The target was a Crp/Fnr family transcriptional regulator from Pseudomonadota: MTEAEGLDKILRAHPFFHDLDEDDIRFLAGCGRNERYEAGEFIFREGAPADRLYLVRHGSVAVEINAPGREPTIIKTLGEGELLGWSWIVEPYTWTYDARALNMTRVLSLNAVCLRNKFDINHELAYRFMRKFTAVMADRLHAAHMQIMDLYGPSKGG

The starting design was a 92-residue minibinder: MSEEDKLAIKLMKLPPNDAMLIFHLVQFVVPKKNYGSYKDAQKKVEEILKKYGLEGYKFETAAKVYELGKKGESKLAKKFYDMVIMKWKMAT

Backbone model:
Amino acid sequence: MTEAEGLDKILRAHPFFHDLDEDDIRFLAGCGRNERYEAGEFIFREGAPADRLYLVRHGSVAVEINAPGREPTIIKTLGEGELLGWSWIVEPYTWTYDARALNMTRVLSLNAVCLRNKFDINHELAYRFMRKFTAVMADRLHAAHMQIMDLYGPSKGG
Amino acid sequence: MSEEDKLAIKLMKLPPNDAMLIFHLVQFVVPKKNYGSYKDAQKKVEEILKKYGLEGYKFETAAKVYELGKKGESKLAKKFYDMVIMKWKMAT
Repeated sequence: MTEAEGLDKILRAHPFFHDLDEDDIRFLAGCGRNERYEAGEFIFREGAPADRLYLVRHGSVAVEINAPGREPTIIKTLGEGELLGWSWIVEPYTWTYDARALNMTRVLSLNAVCLRNKFDINHELAYRFMRKFTAVMADRLHAAHMQIMDLYGPSKGG
Repeated sequence: MSEEDKLAIKLMKLPPNDAMLIFHLVQFVVPKKNYGSYKDAQKKVEEILKKYGLEGYKFETAAKVYELGKKGESKLAKKFYDMVIMKWKMAT
């Protein structure tokens, strides 16, 4: 497999991108690269510029609150097929949390500046991407609310 | 009370999925130099507003709510801004 063939295949196979046409897939692949992290390595650190979107291909990632004088607290674990790193959309465009690989982890990393430049050229692609991205985030929020209700519901004593 | 403040209150009462979609489309489009060319995004925002009886507000009003919230220049717009940001972090 060639290098270019690999990135296109990864995007086409991923549920988030699978219904985009080939020209759109190739266009987005130009912003992408594969990255590998060993267990314990940080994918990104709080306060650093948030300039990438990550799609977990294999492994798992802990999203952690890290405050001075405190032990890190895991607030969420993300696995295969899940999106990571949405802080590039909002001010101040800096990571709010740490992201640390819990095991050997492979991601598809998309450069956010590159994505925005491509979206400035193709506004229909930009709209389709943002709709899909928002829908995924909305589904995650709904699932998080259900988990919170299960943990703290009145019928759960313990 | 400004039109932006009134809309911010109403946006905070929408179902989360629709409020988030409005917010993300506005957030993505408004910083663009020629955001008027993102017609599908603008149309979608106005479709959602119409769905909830808010067709008296246009995309430009939602854009202003976003700008004021981001800059902290309206207390209500900032409350909506912070609400969506917090919900997204919880959904990470």

The site combined a helical stretch of the target, roughly Phe119 to Leu141, with a loop bearing Ile89, Val90 and Glu91. Nobody measured binding here; every structure and outcome was a computed prediction. Each step edited the best binder so far, the incumbent, and was judged against it.

## Step 1: H24L

Carrying H24L, the design was predicted to bind far more strongly. Histidine, on binder helix 2, had only grazed the target's Met130 and Thr134. Leucine settled against both and reached Ile89, suggesting that this largely nonpolar patch suited a greasy side chain. This became the incumbent.

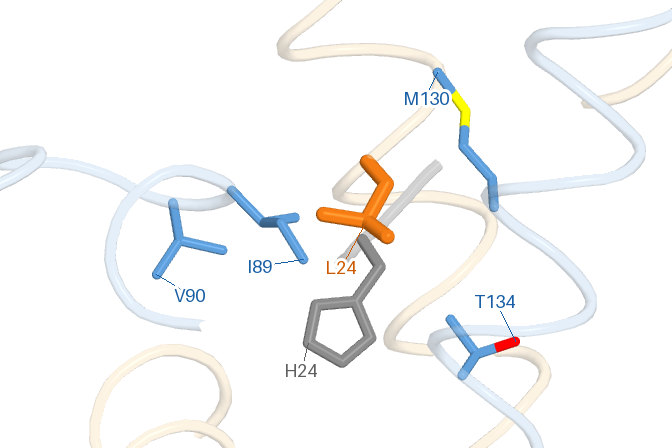
H24L, with the old side chain gray, the new one orange, and target Ile89, Val90, Met130 and Thr134 blue. Throughout, dashed lines are the polar contacts of just the one model drawn; only those that persist from model to model count as bonds in the text.

## Step 2: K70Q

My reading of the prediction was that K70Q weakened binding greatly. Lysine, on binder helix 4, had formed a salt bridge with target Glu91. Neutral glutamine offered a hydrogen bond instead, and the binder shifted, taking its Leu24 off target Ile89 and Thr134. Lysine stayed.

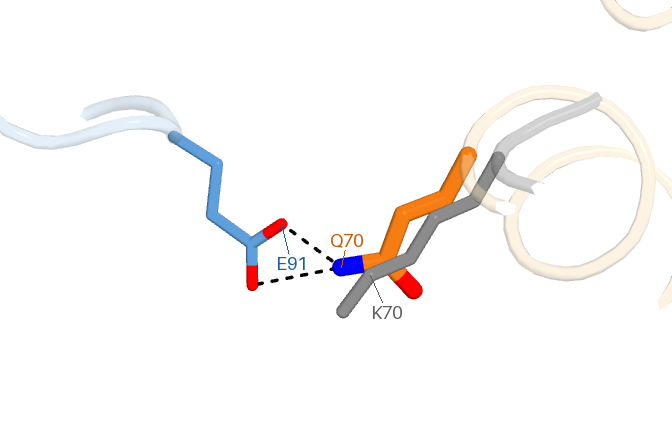
K70Q beside target Glu91.

## Step 3: L24N+K70Y

As for L24N+K70Y, modelled binding suffered. Asparagine hydrogen-bonded to target Thr134 but lost Ile89, while tyrosine lay against target Glu91 without a salt bridge. Either loss could have mattered, and neither edit was kept. The setback was smaller than with K70Q, so lost charge alone probably did not explain that earlier drop.

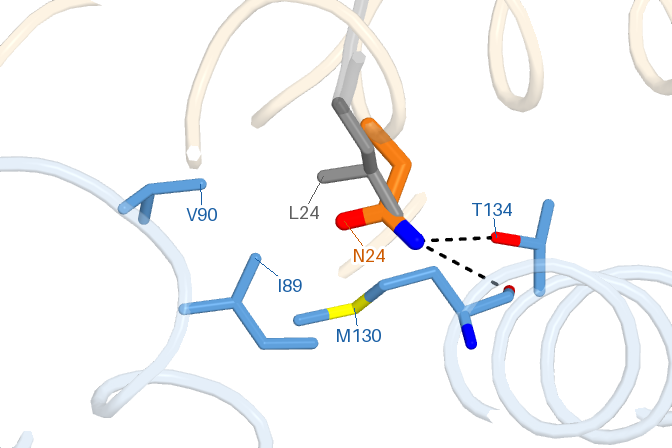
L24N among target Ile89, Val90, Met130 and Thr134.

## Step 4: L24K

With L24K, the design was expected to be a far weaker binder. It could no longer be placed reliably on the target, so its contacts were unknown. Burying a charge beside target Ile89 and Met130 was presumably costly. Leucine stayed.

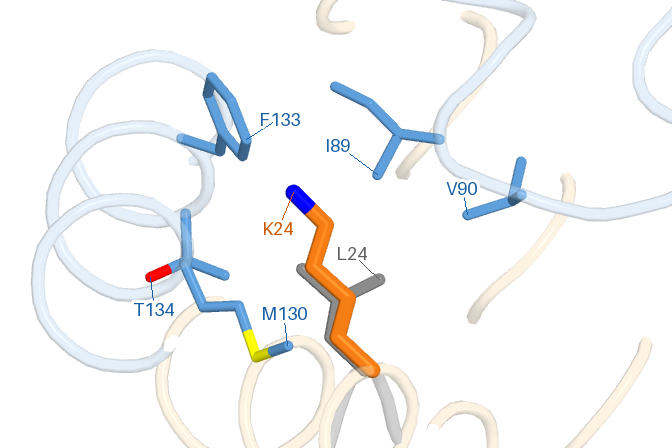
L24K laid onto the earlier design's pose, with target Ile89, Val90, Met130, Phe133 and Thr134.

## Step 5: L24P

I took the prediction to mean that L24P weakened binding severely. Leucine's packing gave way to no trustworthy arrangement. Proline lacks the backbone hydrogen that helices rely on, and may have distorted binder helix 2. The incumbent stood.

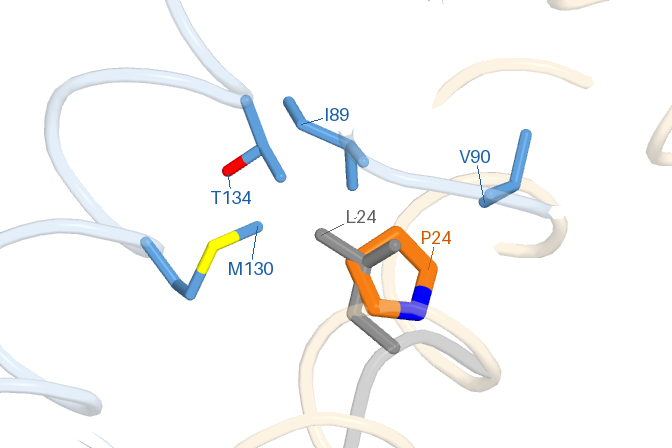
L24P with target Ile89, Val90, Met130 and Thr134.

## Step 6: F23Y+K32R

On the matter of F23Y+K32R, predicted binding declined. Binder position 23 went from brushing target Val90 to brushing Glu91, and arginine preserved the binder loop's salt bridge to target Asp120. Those small changes explained little, although binder Tyr81 also lost a hydrogen bond to target Glu91. Both edits were dropped.

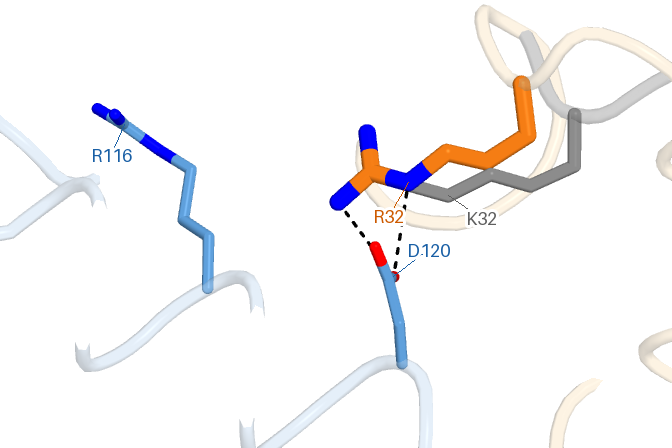
K32R near target Arg116 and Asp120.

## Step 7: L21I+I85R

Carrying L21I+I85R, the design was computed to bind more weakly. Isoleucine kept target Tyr127 and Arg131 but exchanged Met130 for Thr134. On binder helix 5, arginine traded packing against target Val90 for a hydrogen bond to the Glu91 backbone. Either nonpolar contact might have been missed, and the pair was set aside.

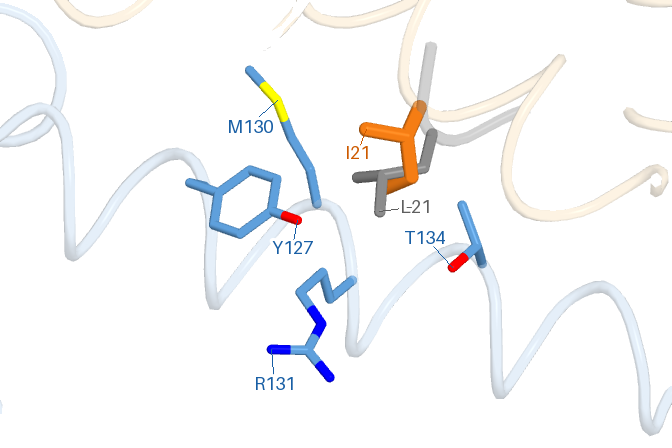
L21I with target Tyr127, Met130, Arg131 and Thr134.

## Step 8: L24R+M90T

My expectation from the model was that L24R+M90T weakened binding greatly. Leucine had covered the target's Ile89 patch and methionine its Leu141; now no dependable placement emerged. That echoed L24K, though I could not separate arginine's effect from threonine's. Neither was kept.

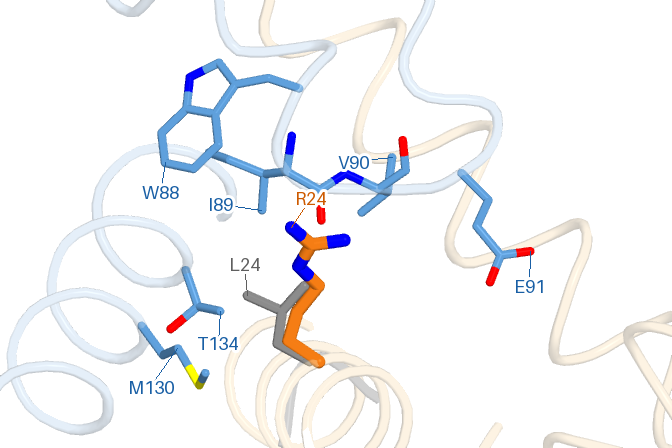
L24R laid onto the earlier design's pose, with target Trp88, Ile89, Val90, Glu91, Met130 and Thr134.

## Step 9: K44Q

As for K44Q, computed binding suffered. Lysine, on binder helix 3, had rested against target Tyr127, whereas glutamine merely skimmed Arg131. The binder's Asp40 also came near target Glu124, so lysine may have supplied both packing and charge balance. It remained.

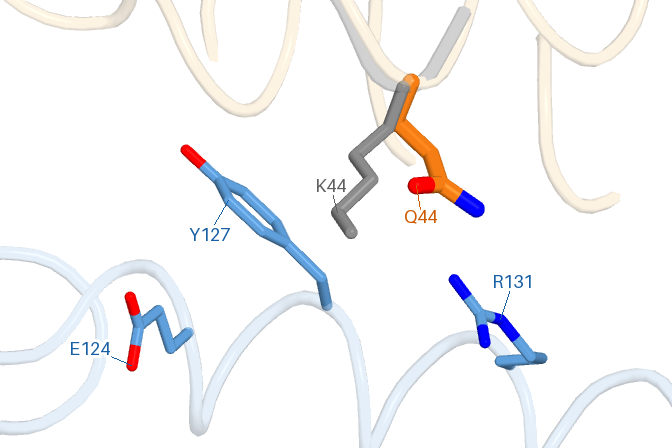
K44Q near target Glu124, Tyr127 and Arg131.

## Step 10: Y66N

With Y66N, the design was predicted to be a much weaker binder. Tyrosine had reached from binder helix 4 to hydrogen-bond with target Glu91. Asparagine, apparently too short, made no lasting contact and was discarded.

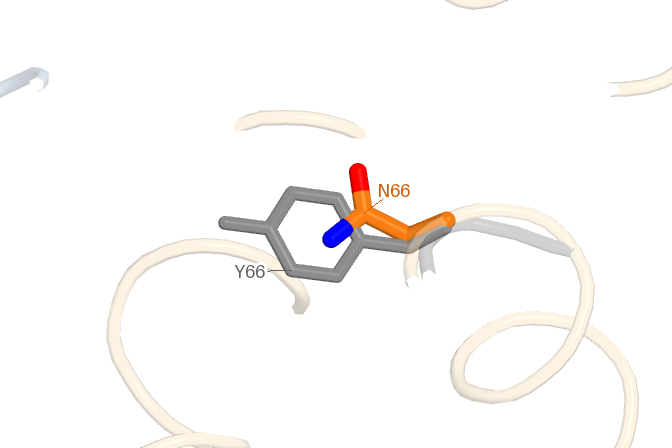
Y66N, with the old binder laid onto the new pose and no target residue close enough to draw.

## Step 11: Q27R+Y66R

My reading was that Q27R+Y66R sharply weakened modelled binding. Glutamine had hydrogen-bonded to the backbone of target Ile89 and Glu91, and tyrosine to Glu91. With two arginines, the binder's position became uncertain, perhaps because this loop needed precise geometry more than extra positive charge. The incumbent stood.

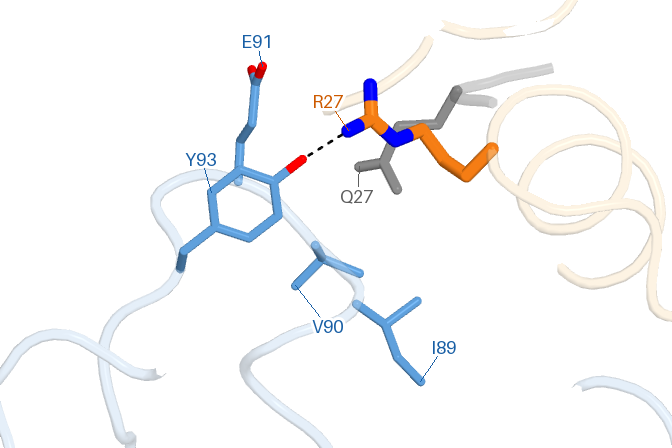
Q27R beside target Ile89, Val90, Glu91 and Tyr93.

## Step 12: N17E

On the matter of N17E, predicted binding improved. Asparagine, on binder helix 2, had touched target Thr134; glutamate lay against Ala135 and Ala138. No salt bridge appeared, so reach may have mattered more than charge. The edit joined H24L in the incumbent.

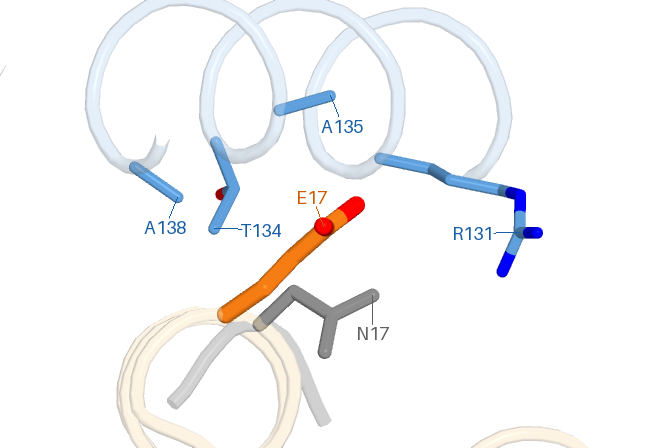
N17E with target Arg131, Thr134, Ala135 and Ala138.

## Step 13: L24A

Carrying L24A, the design was expected to bind far more weakly. Alanine retained target Met130 but lost Ile89, and the binder's Gln27 and Tyr66 lost hydrogen bonds to target Glu91. A methyl group seemed too small to span the target's helix and loop. Leucine stayed.

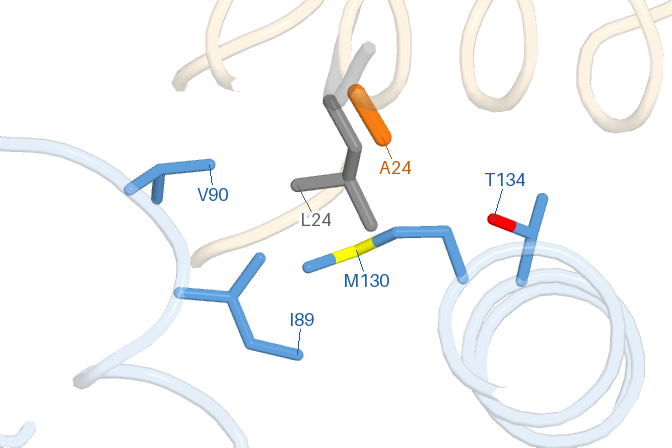
L24A among target Ile89, Val90, Met130 and Thr134.

## Step 14: L24F

I read the prediction as saying that L24F weakened binding greatly. The ring kept target Ile89 and reached Val90 and Phe133, but left Met130 as the binder shifted. Being nonpolar was apparently insufficient without a matching shape, and the edit was dropped.

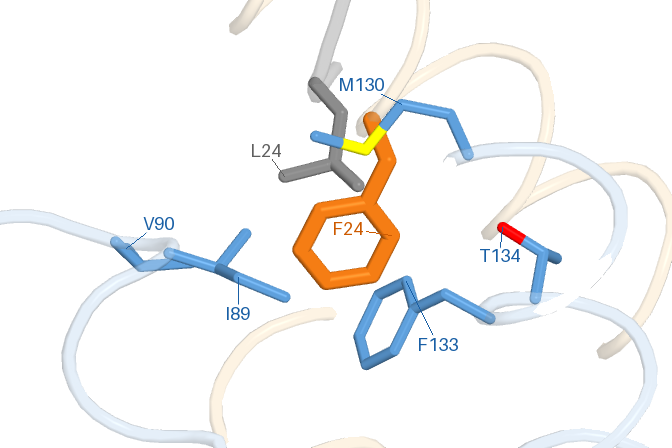
L24F among target Ile89, Val90, Met130, Phe133 and Thr134.

## Step 15: Y66F+K87E

As for Y66F+K87E, modelled binding suffered badly. Removing tyrosine's hydroxyl removed its hydrogen bond to target Glu91, and binder Gln27 also let go of that loop's backbone. Glutamate kept lysine's contact with target Leu141 and added a hydrogen bond to His145. Given Y66N, I suspected the missing hydroxyl, but the pairing left that unproven. Neither edit survived.

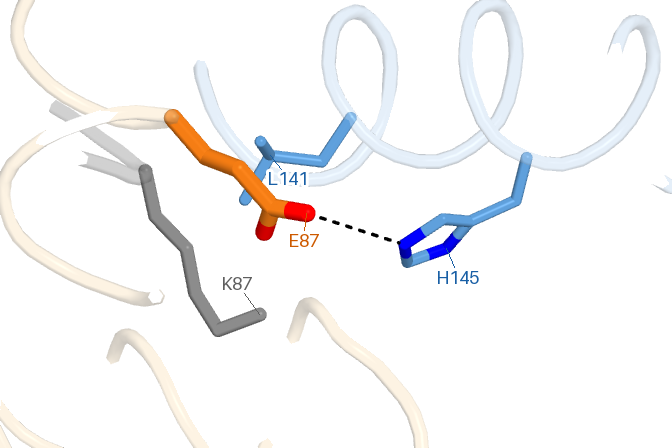
K87E beside target Leu141 and His145.

## Step 16: P16A+A41L

With P16A+A41L, the design was predicted to be a stronger binder. Alanine at binder position 16 loosened proline's contact with target Leu141. On binder helix 3, position 41 had lacked a steady partner; leucine now met target His123, which also gained a hydrogen bond from binder Asp40. That packing plausibly helped, but neither edit was tested alone. Both entered the incumbent.

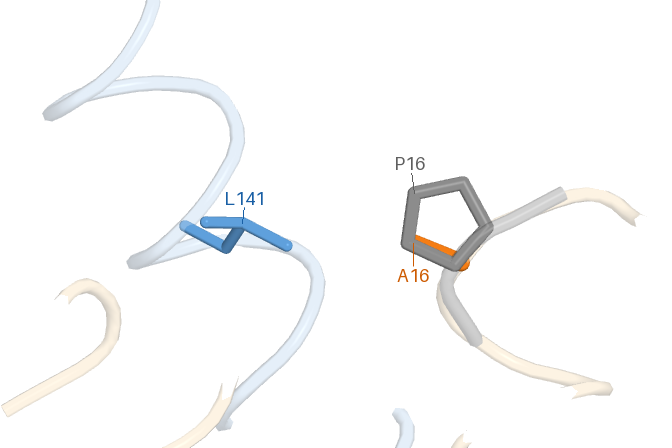
P16A beside target Leu141.

## Step 17: K87M

My conclusion was that K87M left predicted binding about unchanged. Methionine leaned on target Leu141 just as lysine had, suggesting that this contact did not need a charge. The incumbent kept lysine.

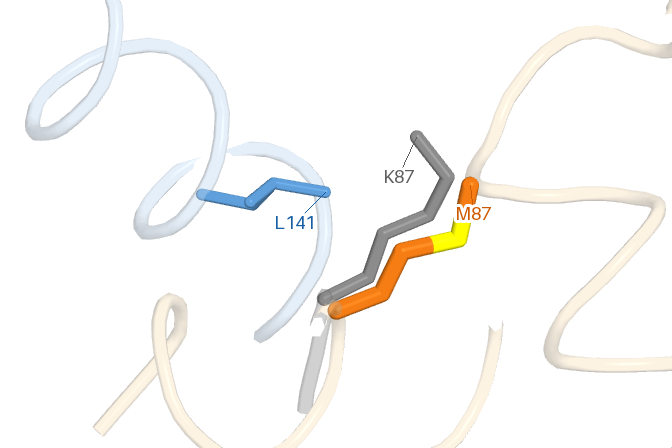
K87M beside target Leu141.

## The design and its site

The overall best design carried P16A+N17E+H24L+A41L and was predicted to bind far better than the start: MSEEDKLAIKLMKLPAEDAMLIFLLVQFVVPKKNYGSYKDLQKKVEEILKKYGLEGYKFETAAKVYELGKKGESKLAKKFYDMVIMKWKMAT

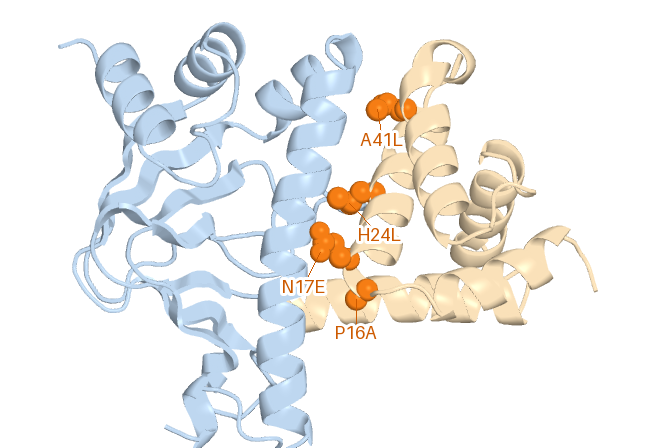
The whole final complex, with the target pale blue, the binder pale orange, and side chains differing from the start as orange spheres.

So what did this target want? The predictions favored a medium-sized aliphatic side chain, leucine, at binder position 24, bridging target Ile89 and Met130. Around it, the binder's Leu21, Leu25, Phe28 and Trp88 supplied further nonpolar packing. At the target's Glu91 loop, they favored hydrogen bonds from binder Gln27 and Tyr66 and a salt bridge from Lys70.

Along the target's helices, the favored binder had Glu17 against target Ala135 and Ala138, Lys32 paired with target Asp120, and Lys44 beside target Glu124 and Tyr127. Its Leu41, introduced together with Ala16, covered target His123, while its position 87 accepted lysine or methionine.

Above all, the predictions argued against charge, proline, or too little or too much bulk at binder position 24, and against giving up the polar contacts around target Glu91.